The target was UPF0122 protein E5Z56_06135 from Ruminococcus.

Target sequence: MEKNIENSLLLDFYGELLTDKVRYATEMYYNDDLSLSEIADDMGITRQGVRDLIKRAEGNLQTFEEKLGLHKRFVETQEGLSKLKKSLEETKCVLDKEDKSSVIAKVDEMTLVVNELLNQE

Starting binder sequence: MRFLDEVREALQQGAAALSGDSEARRRFRAYVRRKREEYRRRHHPTPGDRFEELLLEIVEIMLEIVDRL

Predicted complex (target, then binder):
Amino acid sequence: MEKNIENSLLLDFYGELLTDKVRYATEMYYNDDLSLSEIADDMGITRQGVRDLIKRAEGNLQTFEEKLGLHKRFVETQEGLSKLKKSLEETKCVLDKEDKSSVIAKVDEMTLVVNELLNQE
Amino acid sequence: MRFLDEVREALQQGAAALSGDSEARRRFRAYVRRKREEYRRRHHPTPGDRFEELLLEIVEIMLEIVDRL
């Protein structure tokens, strides 16, 4: 929770593009919440060596994201869907004040928003 | 992205259930049951599972709307 969740997500998108040693250290740090010292003991290297591996991973992950944009696309889609969910919740809250055709029109408008999100890709 | 396609389908099936007869409502309920089952079969700690969670939440809100109208 307190670790940078974006780096954990970048590992889900790009982790297979890292070398084995770099990936291993970085997953222990971000996903397993181990300290640099704990990782160093496990890998049999210095604490600074672990830090260097993690910094290399962070640079690589940023480069992959700059070129591929998978995390950006994920965030934009999640934000769009969250707005859609909020609109549905608001529609649910006013059902006793709306007729059926008005509710259907609101759902059709939400479908148009989803179509726009699909077209941006 | 296939998740957006699934959201669109959920909205379309829900709208059809709102405007249609008892058969359209039965189809939507069967669709909801399928989505619930798909969700139960998956581990949900990964970021990819967040889209599945959002889809199920949208489907459930849509079902509540259909049931009330």
């Amino acid at each position: 929770m307190e670790k940078n969740i974006e780096n954990s997500l970048l590992l889900d998108f790009y982790g297979e593009l890292l070398t084995d040693k770099v990936r291993y250290a970085t997953e222990m740090y971000y996903n397993d919440d181990l300290s640099l010292s704990e990782i160093a003991d496990d890998m049999g290297i210095t604490r600074q060596g672990v830090r260097d591996l993690i910094k290399r991973a962070e640079g690589n992950l940023q480069t992959f994201e700059e070129k591929l944009g998978l995390h950006k696309r994920f965030v934009e889609t999640q934000e769009g869907l969250s707005k859609l969910k909020k609109s549905l919740e608001e529609t649910k809250c006013v059902l006793d004040k709306e007729d059926k055709s008005s509710v259907i029109a609101k759902v059709d408008e939400m479908t148009l928003v989803v179509n726009e999100l699909l077209n941006q890709e | 992205m296939r998740f957006l396609d699934e959201v669109r389908e959920a909205l379309q099936q829900g709208a059809a259930a709102l405007s249609g007869d008892s058969e359209a409502r039965r189809r939507f309920r069967a669709y909801v049951r399928r989505k619930r089952e798909e969700y139960r079969r998956r581990h949900h700690p990964t970021p990819g599972d967040r889209f599945e969670e959002l889809l199920l939440e949208i489907v459930e809100i849509m079902l509540e709307i259909v049931d009330r109208l």

All structures and outcomes were computed rather than measured, with each substitution's effect judged from the predicted interface.

## Round 1: F3→W

F3, in the binder's first helix, had no consistent contact with the target. Replacing it with tryptophan was predicted to be neutral, so the starting design remained the incumbent. W3 found no steady partner either, which suggested that the larger ring had little to reach in this pose.

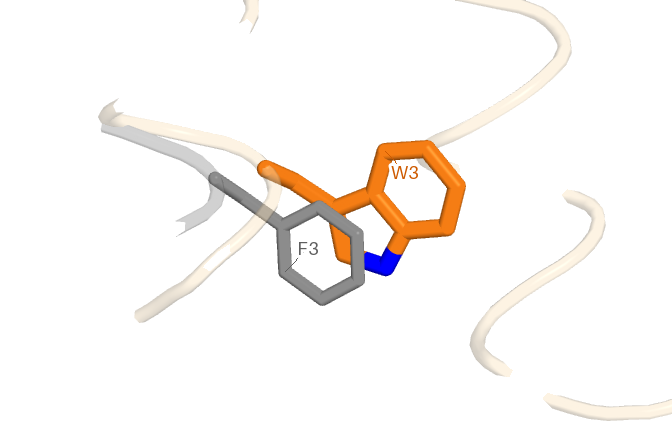
F3→W, with the old side chain gray and the new one orange; target residues, blue in the close-ups, were too distant to be drawn here. Only one of the repeated predictions is pictured each time, with dashes for its possible hydrogen bonds; the text follows the consensus of the predictions, so the two can differ.

## Round 2: R8→W, S19→Y and L54→F

In helix 1, binder R8 lay against target T111 and L118 and hydrogen-bonded to N115, while binder S19 grazed target I104. In helix 3, L54 rested on target L81. Making all three aromatic was computed to be strongly unfavorable. The complex could no longer be modelled with confidence. Added bulk may have crowded the interface, but no single substitution could be blamed.

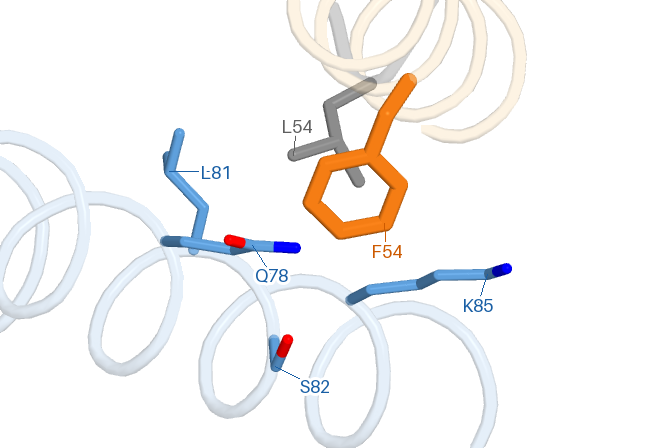
L54→F beside target Q78, L81, S82 and K85.

## Round 3: I61→Y, M62→Y and L69→W

Binder I61 touched target K85, L88 and E89, binder M62 met target V107, and the binder's terminal L69 contacted target L95, K100 and V103. The variant ranked far lower than the incumbent. No reliable placement emerged, perhaps because three large rings could not fit where aliphatic side chains had sat.

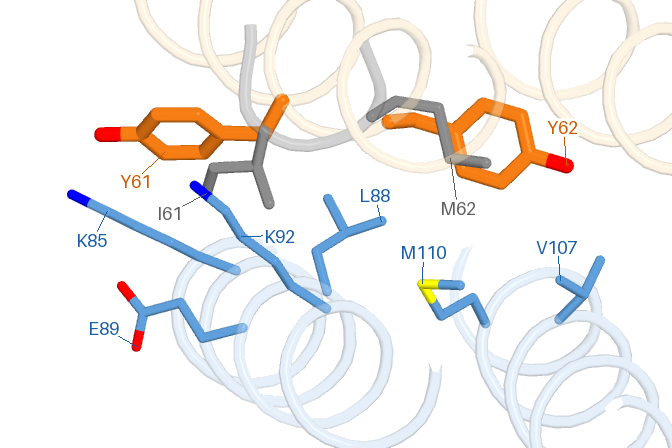
I61→Y and M62→Y among target K85, L88, E89, K92, V107 and M110.

## Round 4: I58→Y

Midway along binder helix 3, I58 nestled against target L84, K85 and L88. Tyrosine here was predicted to diminish binding sharply. The binder's position became uncertain, leaving no new contacts to inspect. A plausible cause was the cost of forcing a long, hydroxyl-tipped ring between the target's leucines.

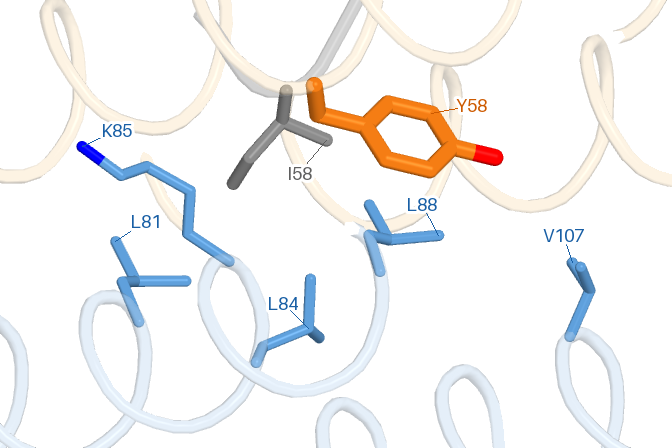
I58→Y laid onto the earlier design's pose, with target L81, L84, K85, L88 and V107.

## Round 5: F51→I

Near the start of binder helix 3, F51 lay across target F74, T77, Q78 and L81. The substitution was predicted to impair binding. I51 kept the other partners but no longer reached target L81, and binder R8 lost its hydrogen bond to target N115. A flat ring probably spanned this patch better than a shorter, branched side chain.

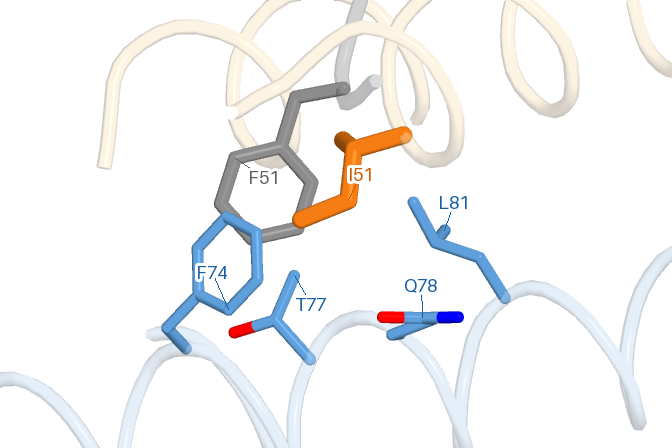
F51→I against target F74, T77, Q78 and L81.

## Round 6: F51→A, E57→L and L69→V

This round replaced binder F51, on the patch around target F74, together with binder E57, salt-bridged to target K85, and binder L69, beside target L95, K100 and V103. The combination was predicted to be highly deleterious.

A51 made no steady contact, L57 touched target K85 without pairing charges, and V69 fell short of target L95. Losses all along the helix likely added up, although their shares could not be separated.

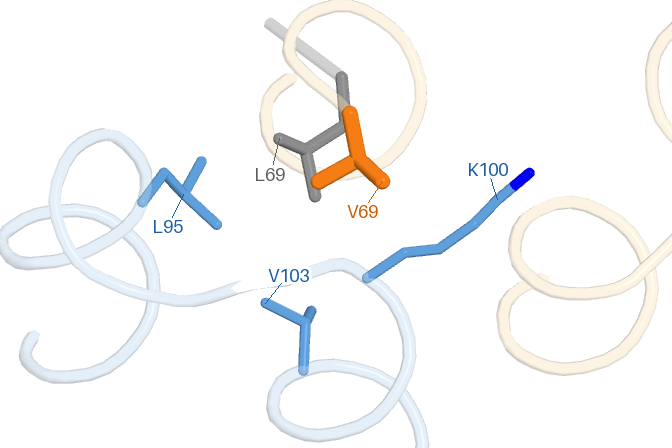
L69→V near target L95, K100 and V103.

## Round 7: L4→E

L4, early in binder helix 1, sat on a largely hydrophobic surface formed by target T77, L81, V114, L117 and L118. Glutamate was predicted to boost binding, and this variant became the incumbent.

E4 formed a salt bridge with target R73 and kept contact with L118. Its binder neighbor F3, previously unengaged, now lay against target F13, R73 and F74. The charge pair and the recruited ring apparently outweighed the loss of some hydrophobic packing and of the hydrogen bond from binder R8 to target N115.

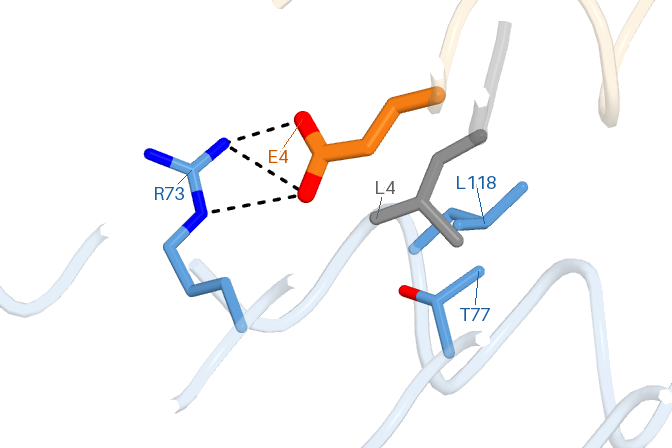
L4→E with target R73, T77 and L118, the old binder laid onto the new pose.

## Round 8: I58→F

In the new incumbent, binder I58 touched target L81, L84 and K85. Phenylalanine ranked about level with it and was not kept. F58 retained those partners and added target L88 without a clear benefit. Since a ring could fit, the hydroxyl became the likelier explanation for round 4, though tyrosine had been tested before L4→E altered the interface.

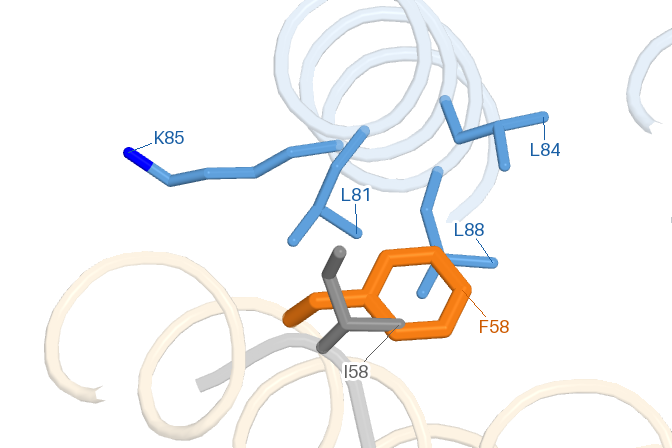
I58→F among target L81, L84, K85 and L88.

## Round 9: E4→D, R8→I and E57→Q

Binder E4 and E57 formed salt bridges with target R73 and K85, respectively, and binder E4 and R8 both touched target L118. Together the substitutions were computed to be unfavorable.

D4 still paired with target R73, but lost L118 and lay near the like charge of target E121. I8 stayed on target L118, while Q57 exchanged the salt bridge for a hydrogen bond. Poorer electrostatics at either acidic position could have contributed.

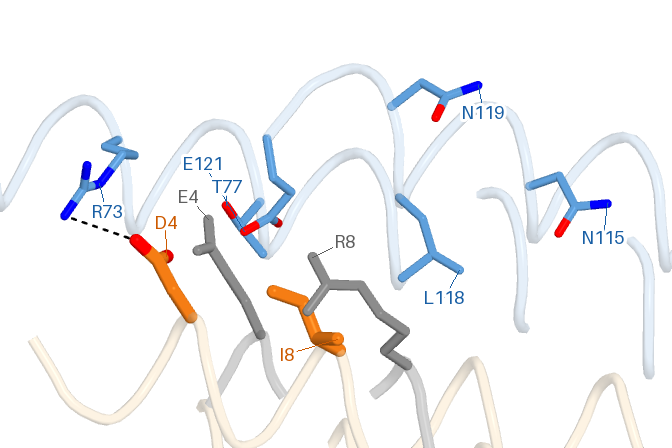
E4→D and R8→I with target R73, T77, N115, L118, N119 and E121.

## Round 10: I65→H

Toward the end of binder helix 3, I65 contacted target T91, K92 and L95. With histidine there, the design ranked far lower and had no dependable bound structure. The polar ring was probably a poor match for a surface made of leucine and the nonpolar parts of threonine and lysine.

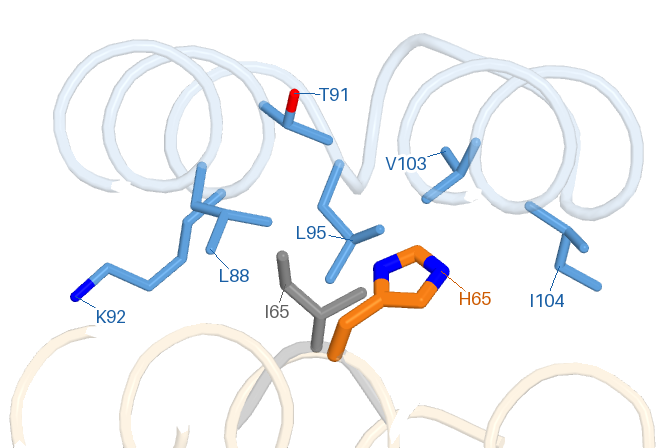
I65→H laid onto the earlier design's pose, with target L88, T91, K92, L95, V103 and I104.

## Round 11: L55→K, I61→L and I65→V

Along binder helix 3, L55 only brushed target L81, I61 met target L88 and E89, and I65 met target T91, K92 and L95. These substitutions were predicted to impair binding severely. The resulting complex was too uncertain to interpret. A new charge near hydrophobic packing may have compounded the reshaping of two contact residues.

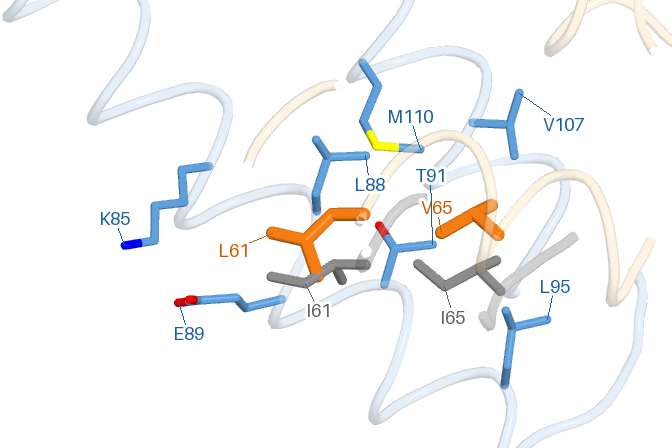
I65→V and I61→L with target K85, L88, E89, T91, L95, V107 and M110.

## Round 12: E4→W

Binder E4, paired with target R73 and touching L118, was exchanged for tryptophan. The change was predicted to diminish binding.

W4 spread over target T77, G80, L81, V114, L117 and L118, much as the original leucine had. However, the salt bridge disappeared, as did the contact between binder F3 and target R73. With both hydrophobic residues ranking below glutamate, charge pairing seemed to matter more here than surface coverage.

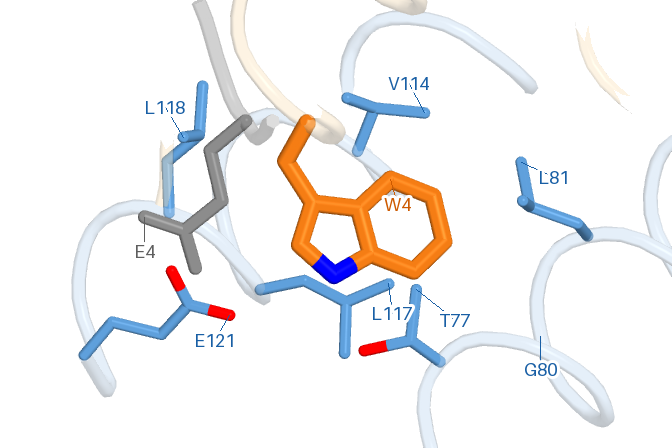
E4→W with target T77, G80, L81, V114, L117, L118 and E121, the old binder laid onto the new pose.

## Round 13: F3→W, V7→K and H44→R

Binder F3 now contacted target F13, R73, F74 and T77, and binder V7 touched target L81 and L118. H44, in a binder loop, had no regular partner. The set was computed to be very unfavorable and gave no trustworthy pose. Lysine between two leucines was a reasonable suspect, but round 1 could not clear tryptophan, because position 3 had since joined the interface.

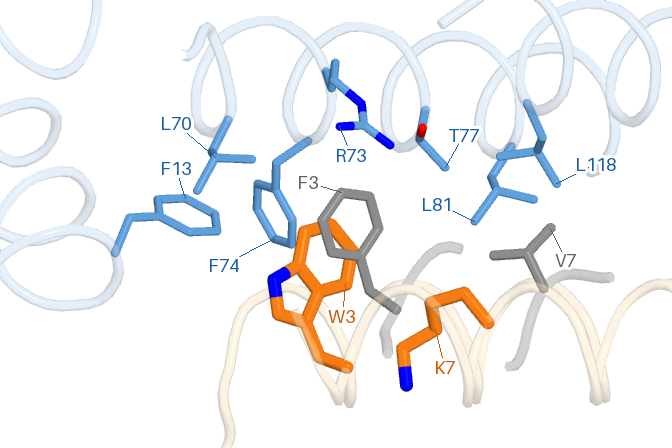
F3→W and V7→K laid onto the earlier design's pose, with target F13, L70, R73, F74, T77, L81 and L118.

## Round 14: I61→S

Binder I61 rested against target L88 and E89. Serine in its place ranked lower. S61 still touched target L88 and gained a hydrogen bond to K92, but lost E89. The new polar contact apparently did not make up for the isoleucine's packing.

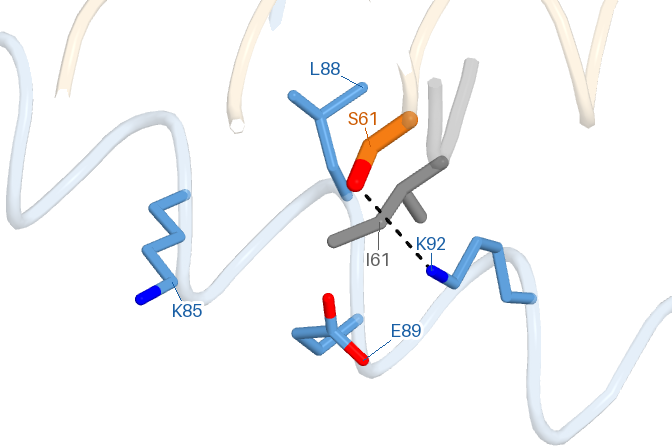
I61→S beside target K85, L88, E89 and K92.

## Round 15: E64→M

E64, in binder helix 3, lay along target K92 and formed a salt bridge with it. Methionine was predicted to be deleterious. M64 preserved the packing without the charge pair, and binder I65 lost contact with the same lysine. The negative charge therefore appeared to be the useful feature.

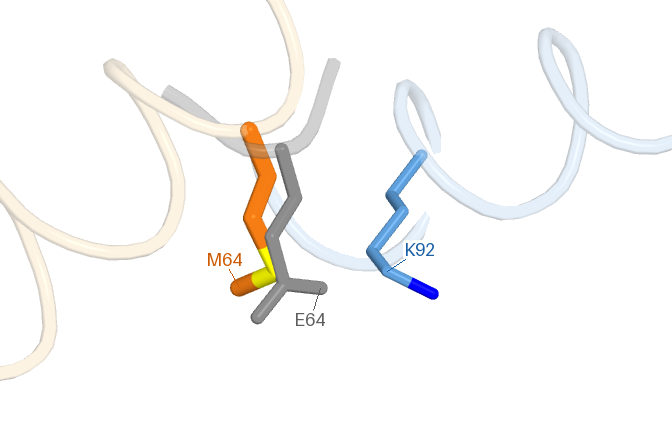
E64→M next to target K92.

## Round 16: L11→Q

In binder helix 1, L11 leaned on target T111 and V114. Glutamine was predicted to diminish binding greatly, and no well-defined complex was obtained. Since the two side chains are similar in size, the likely cost was placing a polar amide against a mostly nonpolar surface.

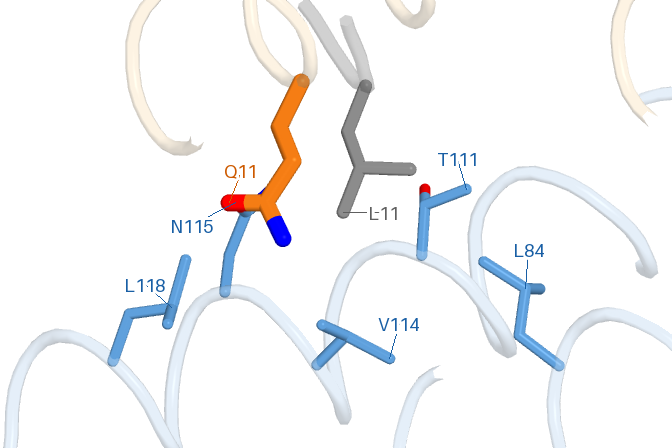
L11→Q laid onto the earlier design's pose, with target L84, T111, V114, N115 and L118.

## Round 17: V7→E, R8→Y and L55→F

Binder V7 contacted target L81 and L118, binder R8 also met L118, and binder L55 skimmed L81. This variant ranked far below the incumbent and could not be placed reliably. As in round 13, a charge at position 7 may have disturbed hydrophobic packing, but neither round tested that alone.

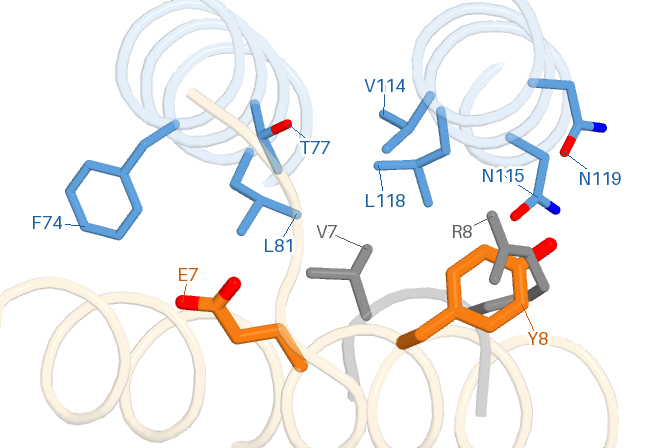
V7→E and R8→Y laid onto the earlier design's pose, with target F74, T77, L81, V114, N115, L118 and N119.

## Round 18: Q12→E, H44→R and G48→F

Binder Q12 in helix 1, H44 in a loop and G48 at the start of helix 3 all lacked steady target contacts. The substitutions were predicted to improve binding, and all three joined L4→E in the new incumbent.

F48 settled against target D12, F13 and F74, while binder E12 and R44 remained unengaged. Extending the aromatic cluster around binder F3 and F51 was the most visible explanation, although G48→F was never isolated from the two charge changes.

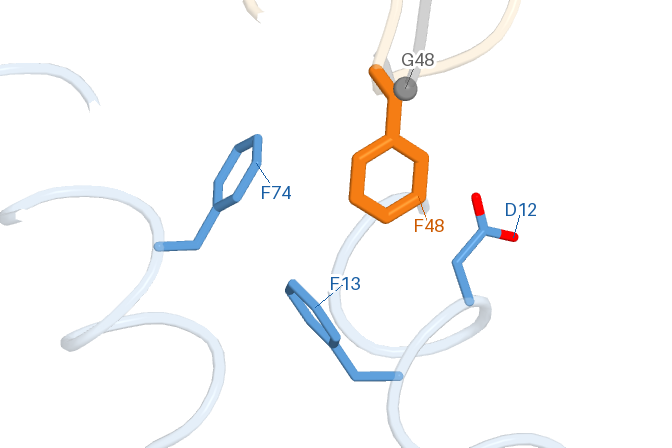
G48→F against target D12, F13 and F74.

## Round 19: I61→L

Binder I61, still on target L88 and E89, was changed to its isomer leucine. The substitution was computed to be unfavorable. L61 kept the same partners, and only the contact between binder I65 and target K92 was lost. The contacts explained little, though a preference for isoleucine's branching was possible.

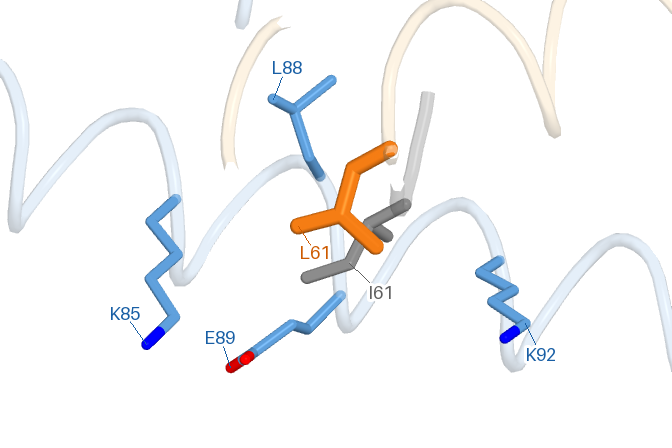
I61→L beside target K85, L88, E89 and K92.

## The resulting design

The best design overall was the incumbent from round 18, carrying L4→E, Q12→E, H44→R and G48→F. It ranked far higher than the starting design, and its interface was predicted with confidence.

Final binder sequence: MRFEDEVREALEQGAAALSGDSEARRRFRAYVRRKREEYRRRHRPTPFDRFEELLLEIVEIMLEIVDRL

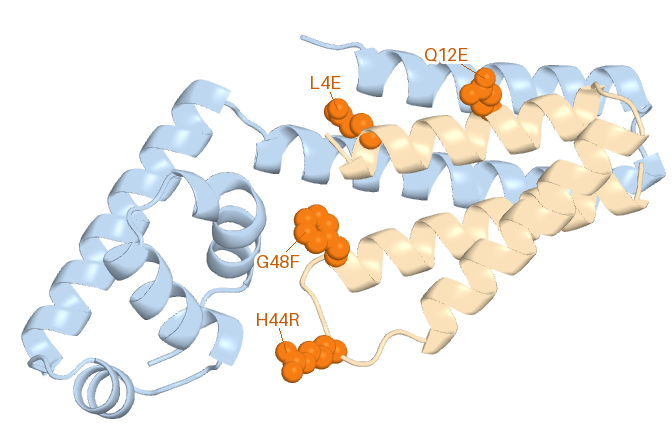
The whole final complex, with the target pale blue, the binder pale orange and side chains that differ from the start as orange spheres.

## What the predictions favored

The predictions favored a hydrophobic stripe on binder helix 3, following the target from F74 to L95. Phenylalanine was preferred to isoleucine at binder position 51, isoleucine and phenylalanine were comparable at 58, and isoleucine did best among the residues tried at 61 and 65. On binder helix 1, V7 and L11 covered target L81, T111, V114 and L118, with the evidence for a nonpolar side chain clearest at 11.

At one end, binder F3, F48 and F51 gathered around the aromatic patch of target F13 and F74, although only F51 had support from a single substitution. Glutamates at binder positions 4, 57 and 64 paired with target R73, K85 and K92, respectively, and single substitutions supported those at 4 and 64.

The predictions disfavored polar replacements at binder positions 11, 61 and 65, tyrosine at 58, and hydrophobic replacements for E4 or E64. Charges at 7 and several new rings within the existing interface also fared poorly, though only tested in combinations. Overall, they favored preserving the shape of the hydrophobic core and adding charge pairs or aromatic packing at its edges.